# Designing a minibinder for a GCN5 family acetyltransferase

The target is a GCN5 family acetyltransferase from the Burkholderia cepacia complex.

Target sequence: MHFRSAVVSDLASIEELLRINGLPTEGVAEHMTNFVVAEELSAVVGCGGIEYYDNFALIRSVAVAEHARGSGLGKSIVSHLLTACRAHAVQSVCLLTTTAEEYFAGLGFVRVARHEVPPSLLASSQFQGVCPGSATAMLMAL

Starting binder: SIDRIIFGLAFKENGRYFIPFTVVRDGEEEMYQATLDEDGELLDDFEEEIERKIYEAYEDDFINR

Predicted complex (target, then binder):
């Protein structure tokens, strides 16, 4: 399986994948250079992205097409995003999740209250009402 | 030529092993996932040098822990 950095022409495919998965698309275009896609026969079957704020990163928009699930793509996308975060020398990585808290806990993320989120990350639309208020914030030191 | 290989967090799922990795070649990054069967045999085709490194990572992460 091959992954690559997203390019401008991927935007429509990424947004469609997110929409089908019930995930917000706001902010994807603004952060396209920090998205990764998984390809199968020239079709985008998975994606995930990063927003950088000072010494912190927000992982967002991890999605895998239904027909491509069960082959570890979501976890591999997250692993590649974490590798990029480490290369960027960020202090901590944050994410918001409604359904995958135990998976991220197994990677070393810990649940935090919203007031414990590094303040620079609050500039992201993900914290400004785009993600559901029920989403759990999780944080991992790198 | 390959400058380095960066191995990500490996995991087991549905009886198979998955090893995300990045090949840095001439300053360019190529991102992959290796899939190994339940017996630890690689199911993907990669260059021989890369395959050796994948098997080393598999042993380090799942056999020699």
């Amino acid at each position: 399986m091959h992954f690559r950095s997203a390019v401008v022409s991927d935007l429509a495919s990424i947004e469609e994948l997110l929409r089908i998965n019930g995930l917000p698309t706001e902010g994807v275009a603004e952060h396209m250079t920090n998205f990764v896609v998984a390809e199968e026969l020239s079709a985008v079957v998975g994606c995930g992205g990063i927003e950088y704020y000072d010494n912190f990163a927000l992982i967002r928009s991890v999605a895998v097409a239904e027909h491509a699930r069960g082959s570890g793509l979501g976890k591999s996308i997250v692993s590649h995003l974490l590798t990029a975060c480490r290369a960027h020398a960020v202090q901590s990585v944050c994410l918001l999740t409604t359904t995958a808290e135990e998976y991220f806990a197994g990677l070393g993320f810990v649940r935090v209250a919203r007031h414990e989120v590094p303040p620079s990350l609050l500039a992201s639309s993900q914290f400004q009402g785009v993600c559901p208020g029920s989403a759990t914030a999780m944080l991992m030191a790198l | 030529s390959i400058d380095r290989i960066i191995f990500g967090l490996a995991f087991k799922e549905n009886g198979r092993y998955f090893i995300p990795f990045t090949v840095v070649r001439d300053g360019e990054e190529e991102m992959y996932q290796a899939t190994l069967d339940e017996d630890g045999e690689l199911l993907d085709d990669f260059e021989e040098e890369i395959e050796r490194k994948i098997y080393e990572a598999y042993e380090d992460d799942f056999i020699n822990r």

All the structures and binding outcomes that follow come from a model, and none has been measured.

## The binder's sheet and the helix beyond it

What happens with E to D at position 13 and P to D at position 20? Binder E13 only grazes target G72 and K75, while P20 rests against target S76, S79 and H80. The result is a large predicted loss, and the model cannot place the binder with confidence. Pressing a charged aspartate against the target's helix may be costly, though either change could be responsible.

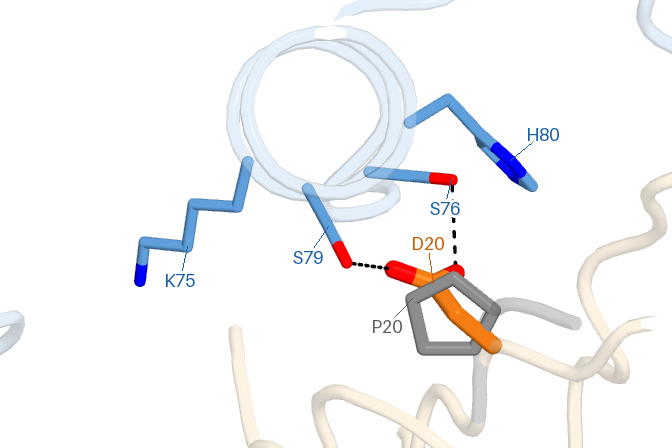
P to D at position 20 near target K75, S76, S79 and H80, with the old side chain gray, the new one orange and target residues blue. Each close-up shows one of several predicted models, with close polar atoms joined by dashes; the description keeps to bonds found in a majority of the models.

How about P to N at position 20, with F to P at position 21? P20 covers the same helical patch, and F21 just brushes target H80. This candidate also falls far below the starting design in silico. N20 hydrogen bonds to target S76 and touches S76 and S79, but the packing against H80 is gone. P21 still skims target H80, and binder I6 reaches target T83. Proline lacks a backbone NH, so placing it at 21 might disturb the strand.

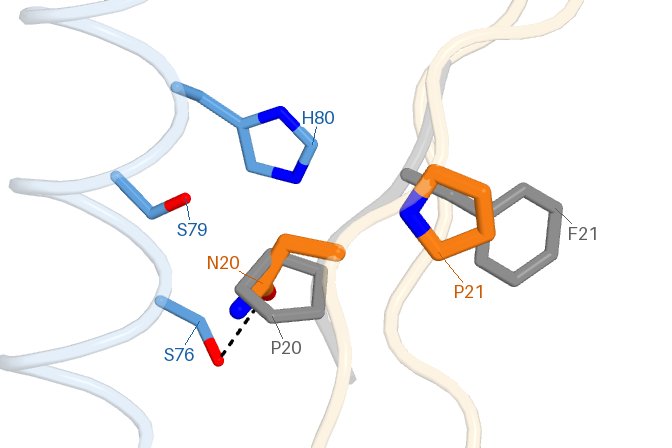
P to N at position 20 and F to P at position 21, beside target S76, S79 and H80.

Does K to Y at position 53 make a difference? K53 sits in the binder's helix and has no lasting contact with the target. The change is expected to help, and it joins the best design so far. Y53 makes no steady contact either, so the interface does not explain the gain.

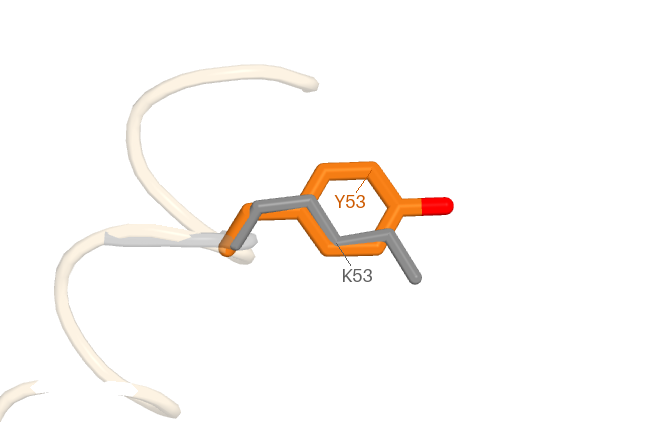
K to Y at position 53, with no target residue close enough to draw.

What follows from F to L at position 21 and Q to L at position 33? F21 lightly touches target H80. Q33 pairs its backbone with target M1, lies against F3 and S76, and hydrogen bonds to S76 and the backbone of S71. By the model, this candidate is far less likely to bind, and no reliable complex emerges. Leucine's side chain cannot form hydrogen bonds, which makes position 33 the likelier cause.

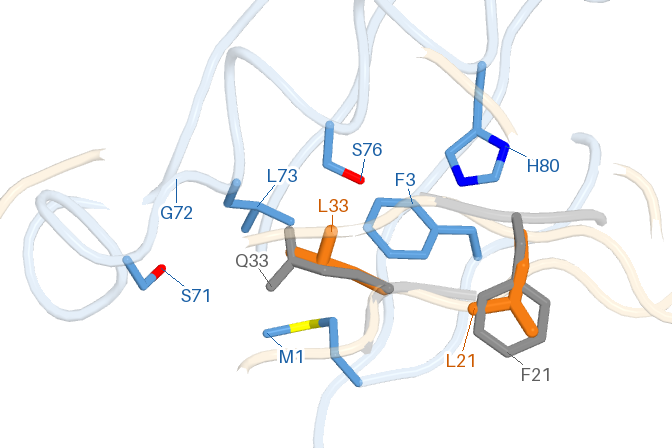
Q to L at position 33 and F to L at position 21, with target M1, F3, S71, S76 and H80 among the residues shown.

## The loop beside target S79

What if two hydrophobic residues turn polar, L to S at position 9 and F to T at position 18? L9 leans on target L107 and makes a backbone hydrogen bond to S79, while F18 lies against target S71. The pair is expected to hurt badly. Both new residues only graze the target, and binder Q33 touches target M1 but loses its backbone bond there. Lost packing is a plausible reason, with each change's share unknown.

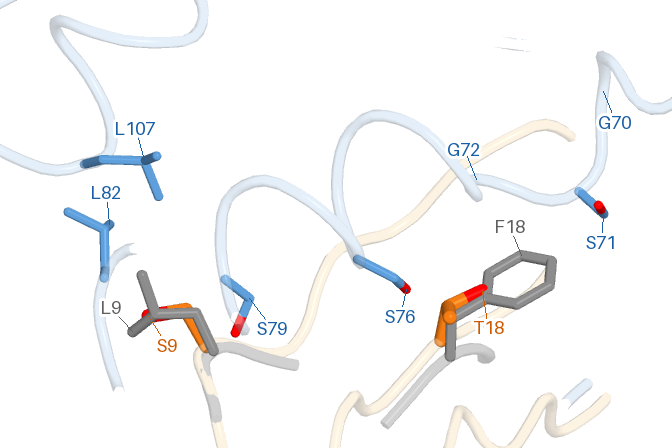
L to S at position 9 and F to T at position 18, near target S71, S76, S79 and L107.

How does the loop take G to S at position 8 and L to F at position 9? G8 scarcely reaches target S79, and L9 spans target S79 and L107. This candidate underperforms in silico. S8 meets target S79 and hydrogen bonds to T83, while F9 keeps the backbone bond but trades target L107 for L82 and R86. Binder F11 and F18 also add contacts, with target S76 and G72 respectively. These additions may not make up for leucine's fit against L107.

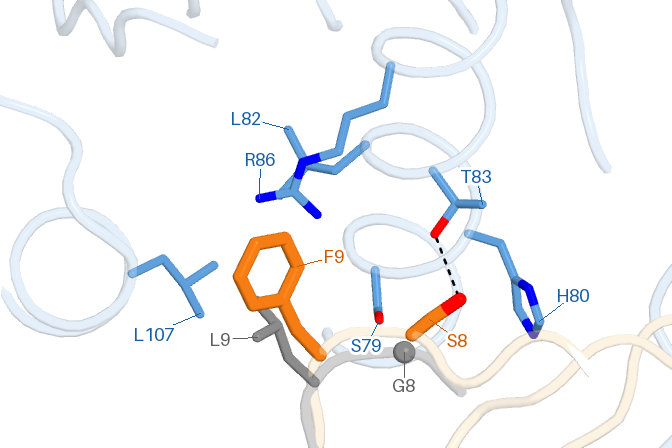
L to F at position 9 and G to S at position 8, near target S79, L82, T83, R86 and L107.

## The strands around target G70 to K75

What comes of F to V at position 18 and D to N at position 61? F18 rests on target S71, and D61, in the binder's helix, has no steady partner on the target. The result is a predicted gain, and both changes carry forward. V18 only skims target S71 and S76, and N61 stays out of contact, but binder E13 now settles against target G70, S71 and G72. Valine suits strands and may leave room for E13 to approach, although a contribution from N61 cannot be excluded.

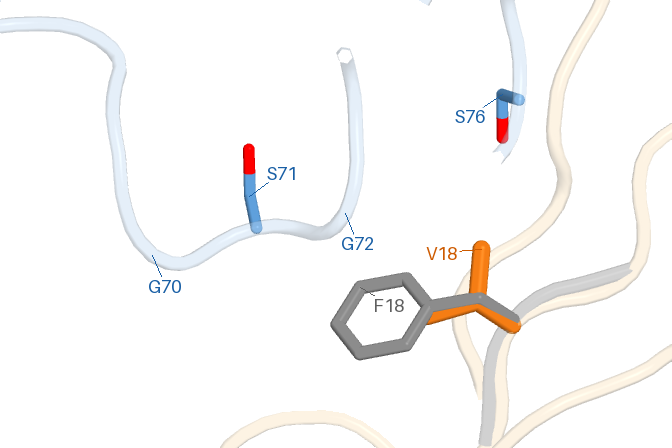
F to V at position 18, beside target G70, S71, G72 and S76.

What about E to R at position 13 with M to I at position 31? E13 lies along target G70 to G72 and forms a salt bridge with K75. M31 pairs its backbone with target F3 and nestles among F3, R4, V36 and H80. A much weaker binder is expected, with no dependable placement. Arginine would put a positive charge beside target K75, and branched isoleucine may fit poorly where flexible methionine does well. Either could account for the loss.

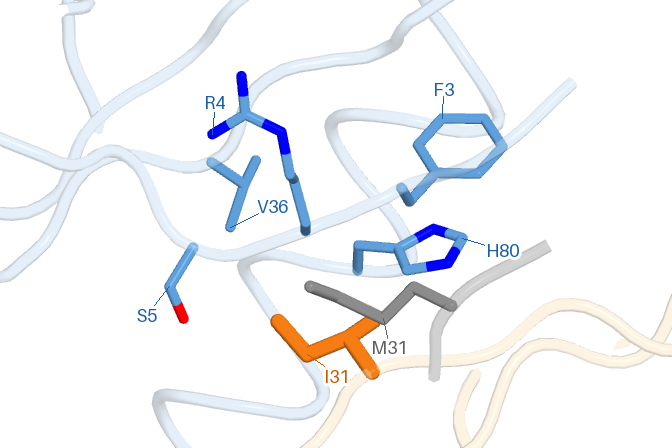
M to I at position 31, among target F3, R4, S5, V36 and H80.

Does V to L at position 18 matter on its own? V18 makes only glancing contact with target S71 and S76. The predicted loss is large. L18 brushes target S71, while binder E13 loses its packing with target G70 and S71, and Q33 its packing with target M1. Binder F11 and P20 do gain contacts, with target S76 and H80 respectively. Leucine's extra length may shift the neighbouring residues, consistent with E13 also sitting loosely when phenylalanine occupies this position.

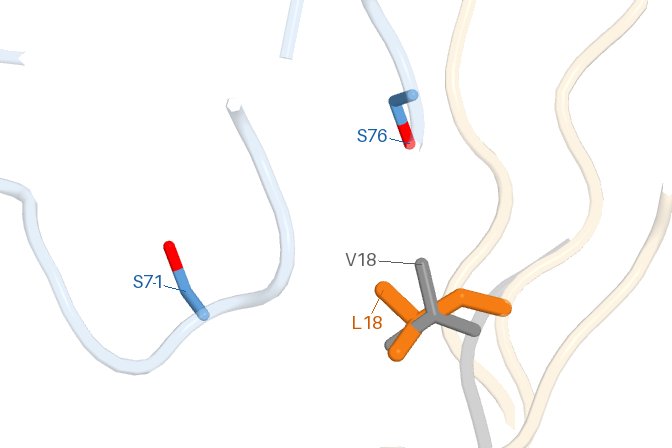
V to L at position 18, next to target S71 and S76.

How do E to A at position 13 and Y to F at position 32 fare? E13 supplies the salt bridge to target K75, while Y32 lies on target H2 and bonds through its backbone to H80. The candidate underperforms severely in silico, leaving the bound arrangement uncertain. Alanine cannot form the salt bridge, a likely cost, but the missing tyrosine hydroxyl could matter too.

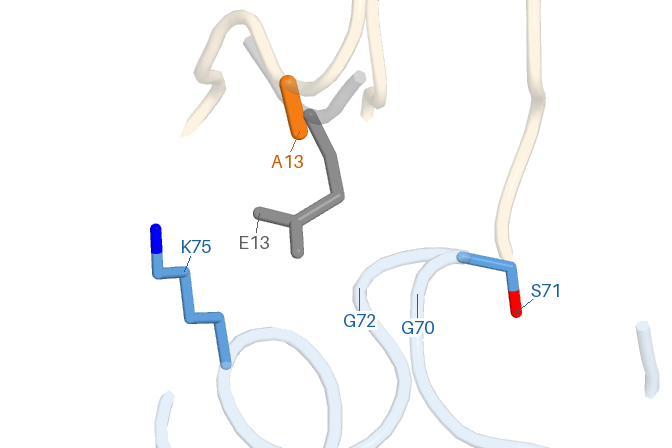
E to A at position 13, laid onto the earlier design's pose beside target G70, S71, G72 and K75.

And K to Y at position 12? K12 makes only a faint contact with target K75. The model rates this candidate far less likely to bind than the best design so far. Y12 has no stable contact with the target, and neighbouring E13 slips off target G70. That small difference hardly explains so large a drop.

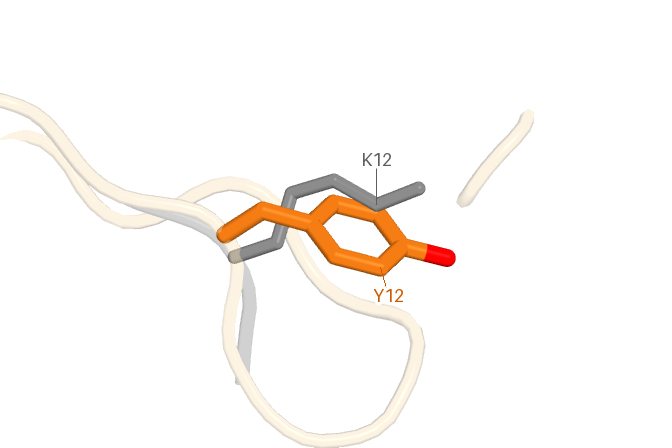
K to Y at position 12, with no target residue near enough to appear.

## The loop and the pairing strand

What is the effect of F to I at position 7 and G to A at position 8? F7 has no regular contact with the target, and G8 hardly meets target S79. A stronger binder is predicted, and this becomes the best design so far. I7 remains out of contact, while A8 sits against target S79. Binder F11 gains target S76 and P20 gains target H80, though E13 leaves target G70. Alanine's methyl group may fill a small gap and steady the loop, but its effect cannot be separated from that of I7.

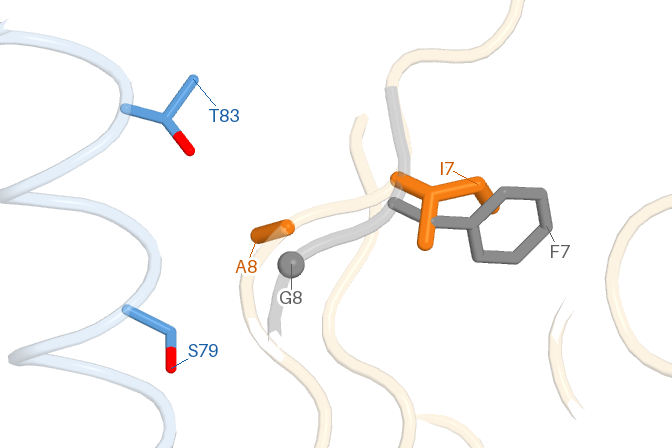
G to A at position 8 and F to I at position 7, with target S79 and T83.

Where does Q to K at position 33 lead? Q33 touches target M1, F3 and S76, and hydrogen bonds to M1, S71 and S76. This single change brings a large predicted loss, and the model finds no convincing complex. Glutamine's neutral amide can both donate and accept hydrogen bonds, whereas lysine is longer, charged and only donates. Together with the leucine candidate, this suggests that the site favors the amide.

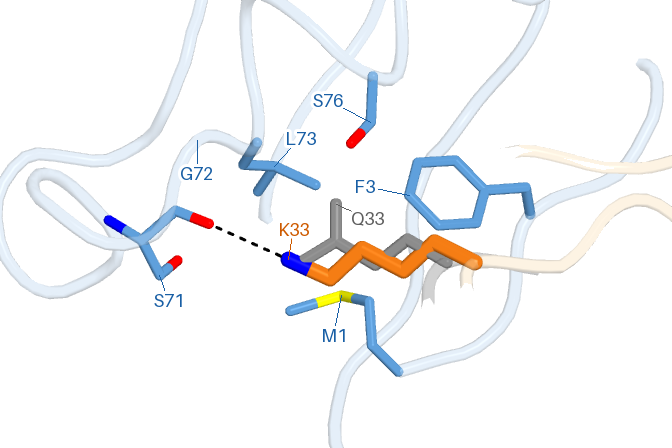
Q to K at position 33, surrounded by target M1, F3, S71, G72, L73 and S76.

What does M to F at position 31 do? M31 has its backbone bonded to target F3 and makes contact with F3, R4, V36 and H80. The change is expected to hurt greatly. F31 retains only the contact with target H80, and binder Q33 loses its backbone bond to target M1. A rigid ring probably pushes the paired strands apart. Like the isoleucine candidate, this hints that shape matters here as well as hydrophobicity.

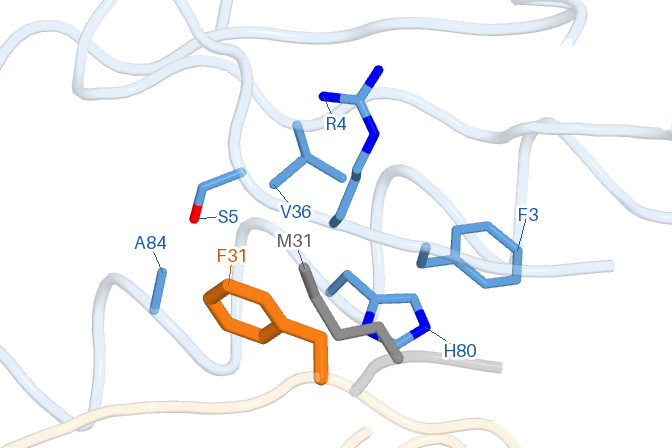
M to F at position 31, near target F3, R4, S5, V36, H80 and A84.

How does the design respond to A to I at position 8 and L to F at position 9? Both old residues engage target S79, and L9 also reaches target L107. Binding becomes much less likely, by the model, and there is no trustworthy structure to inspect. Two larger side chains may crowd the loop against the target's helix. Both candidates containing F9 underperform, though neither tests it alone.

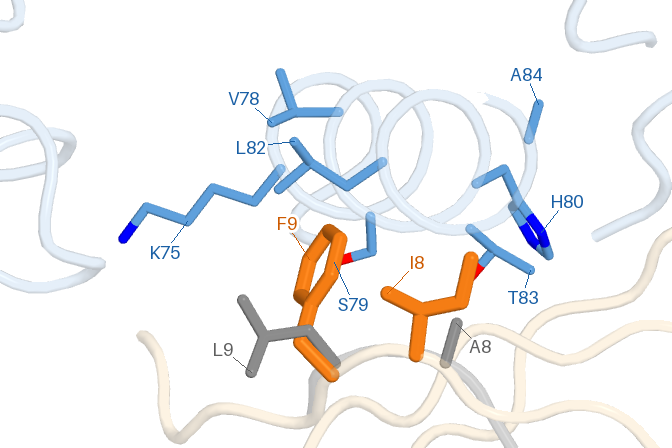
L to F at position 9 and A to I at position 8, laid onto the earlier design's pose near target V78, S79, L82 and T83.

What of R to Y at position 4 with A to D at position 8? Binder R4 has no persistent target contact, and A8 rests on target S79. The outcome is a predicted loss. Y4 also lacks a steady contact. D8 hydrogen bonds to target S79 and T83, but L9 loses both target S79 and L107, and F11 loses target S76. As with serine at this position, new hydrogen bonds coincide with losing L107, perhaps because they pull the loop out of place. Y4 may also contribute.

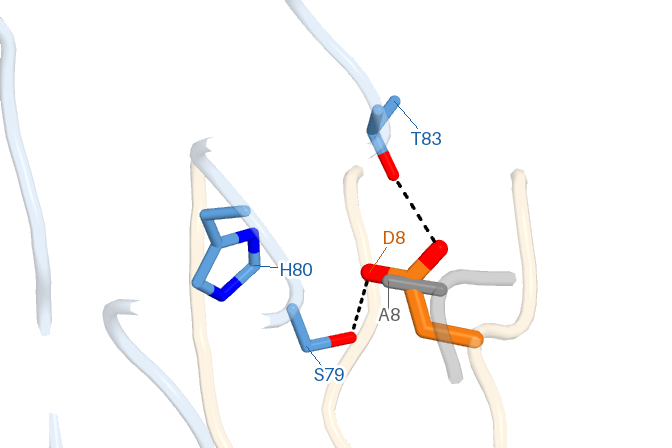
A to D at position 8, beside target S79, H80 and T83.

## The whole interface

The best design overall carries F to I at position 7, G to A at position 8, F to V at position 18, K to Y at position 53 and D to N at position 61. It far outperforms the starting design in silico, and the model is confident in its interface.

Final binder: SIDRIIIALAFKENGRYVIPFTVVRDGEEEMYQATLDEDGELLDDFEEEIERYIYEAYEDNFINR

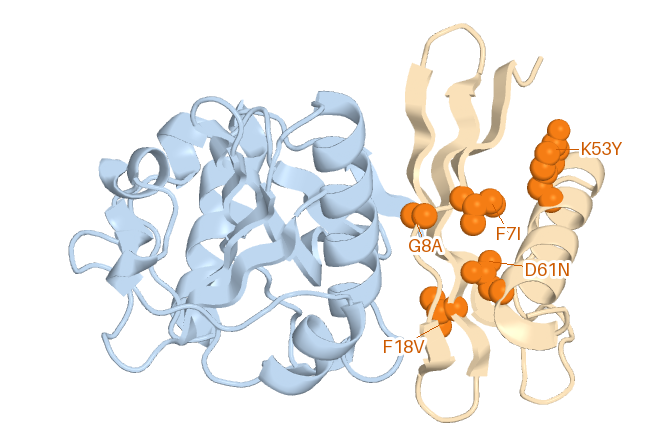
The final complex, with the target pale blue, the binder pale orange and side chains that differ from the start as orange spheres.

The predictions favor a binder that pairs a strand with the target's first residues and lays its sheet against the nearby helix. Binder M31 and Q33 have the clearest support, since a single replacement at either brings a large predicted loss. Position 31 appears to need a flexible hydrophobic chain, and position 33 a neutral amide for target S71 and S76. Between them, Y32 engages target H2 and H80.

Along the helix, the favored set is a small A8, an aliphatic L9 reaching target L107, an aromatic F11, a compact P20 and an acidic E13 facing target K75. Binder N14 bonds to the backbone of target G70, and a short V18 seems to let E13 settle. Much of this evidence comes from paired changes, and F11 and N14 are never varied.

The predictions argue against extra bulk at binder positions 8, 9, 18 and 31, against replacing K12, E13, P20 or Q33, and against adding hydrogen bonds at the expense of existing packing.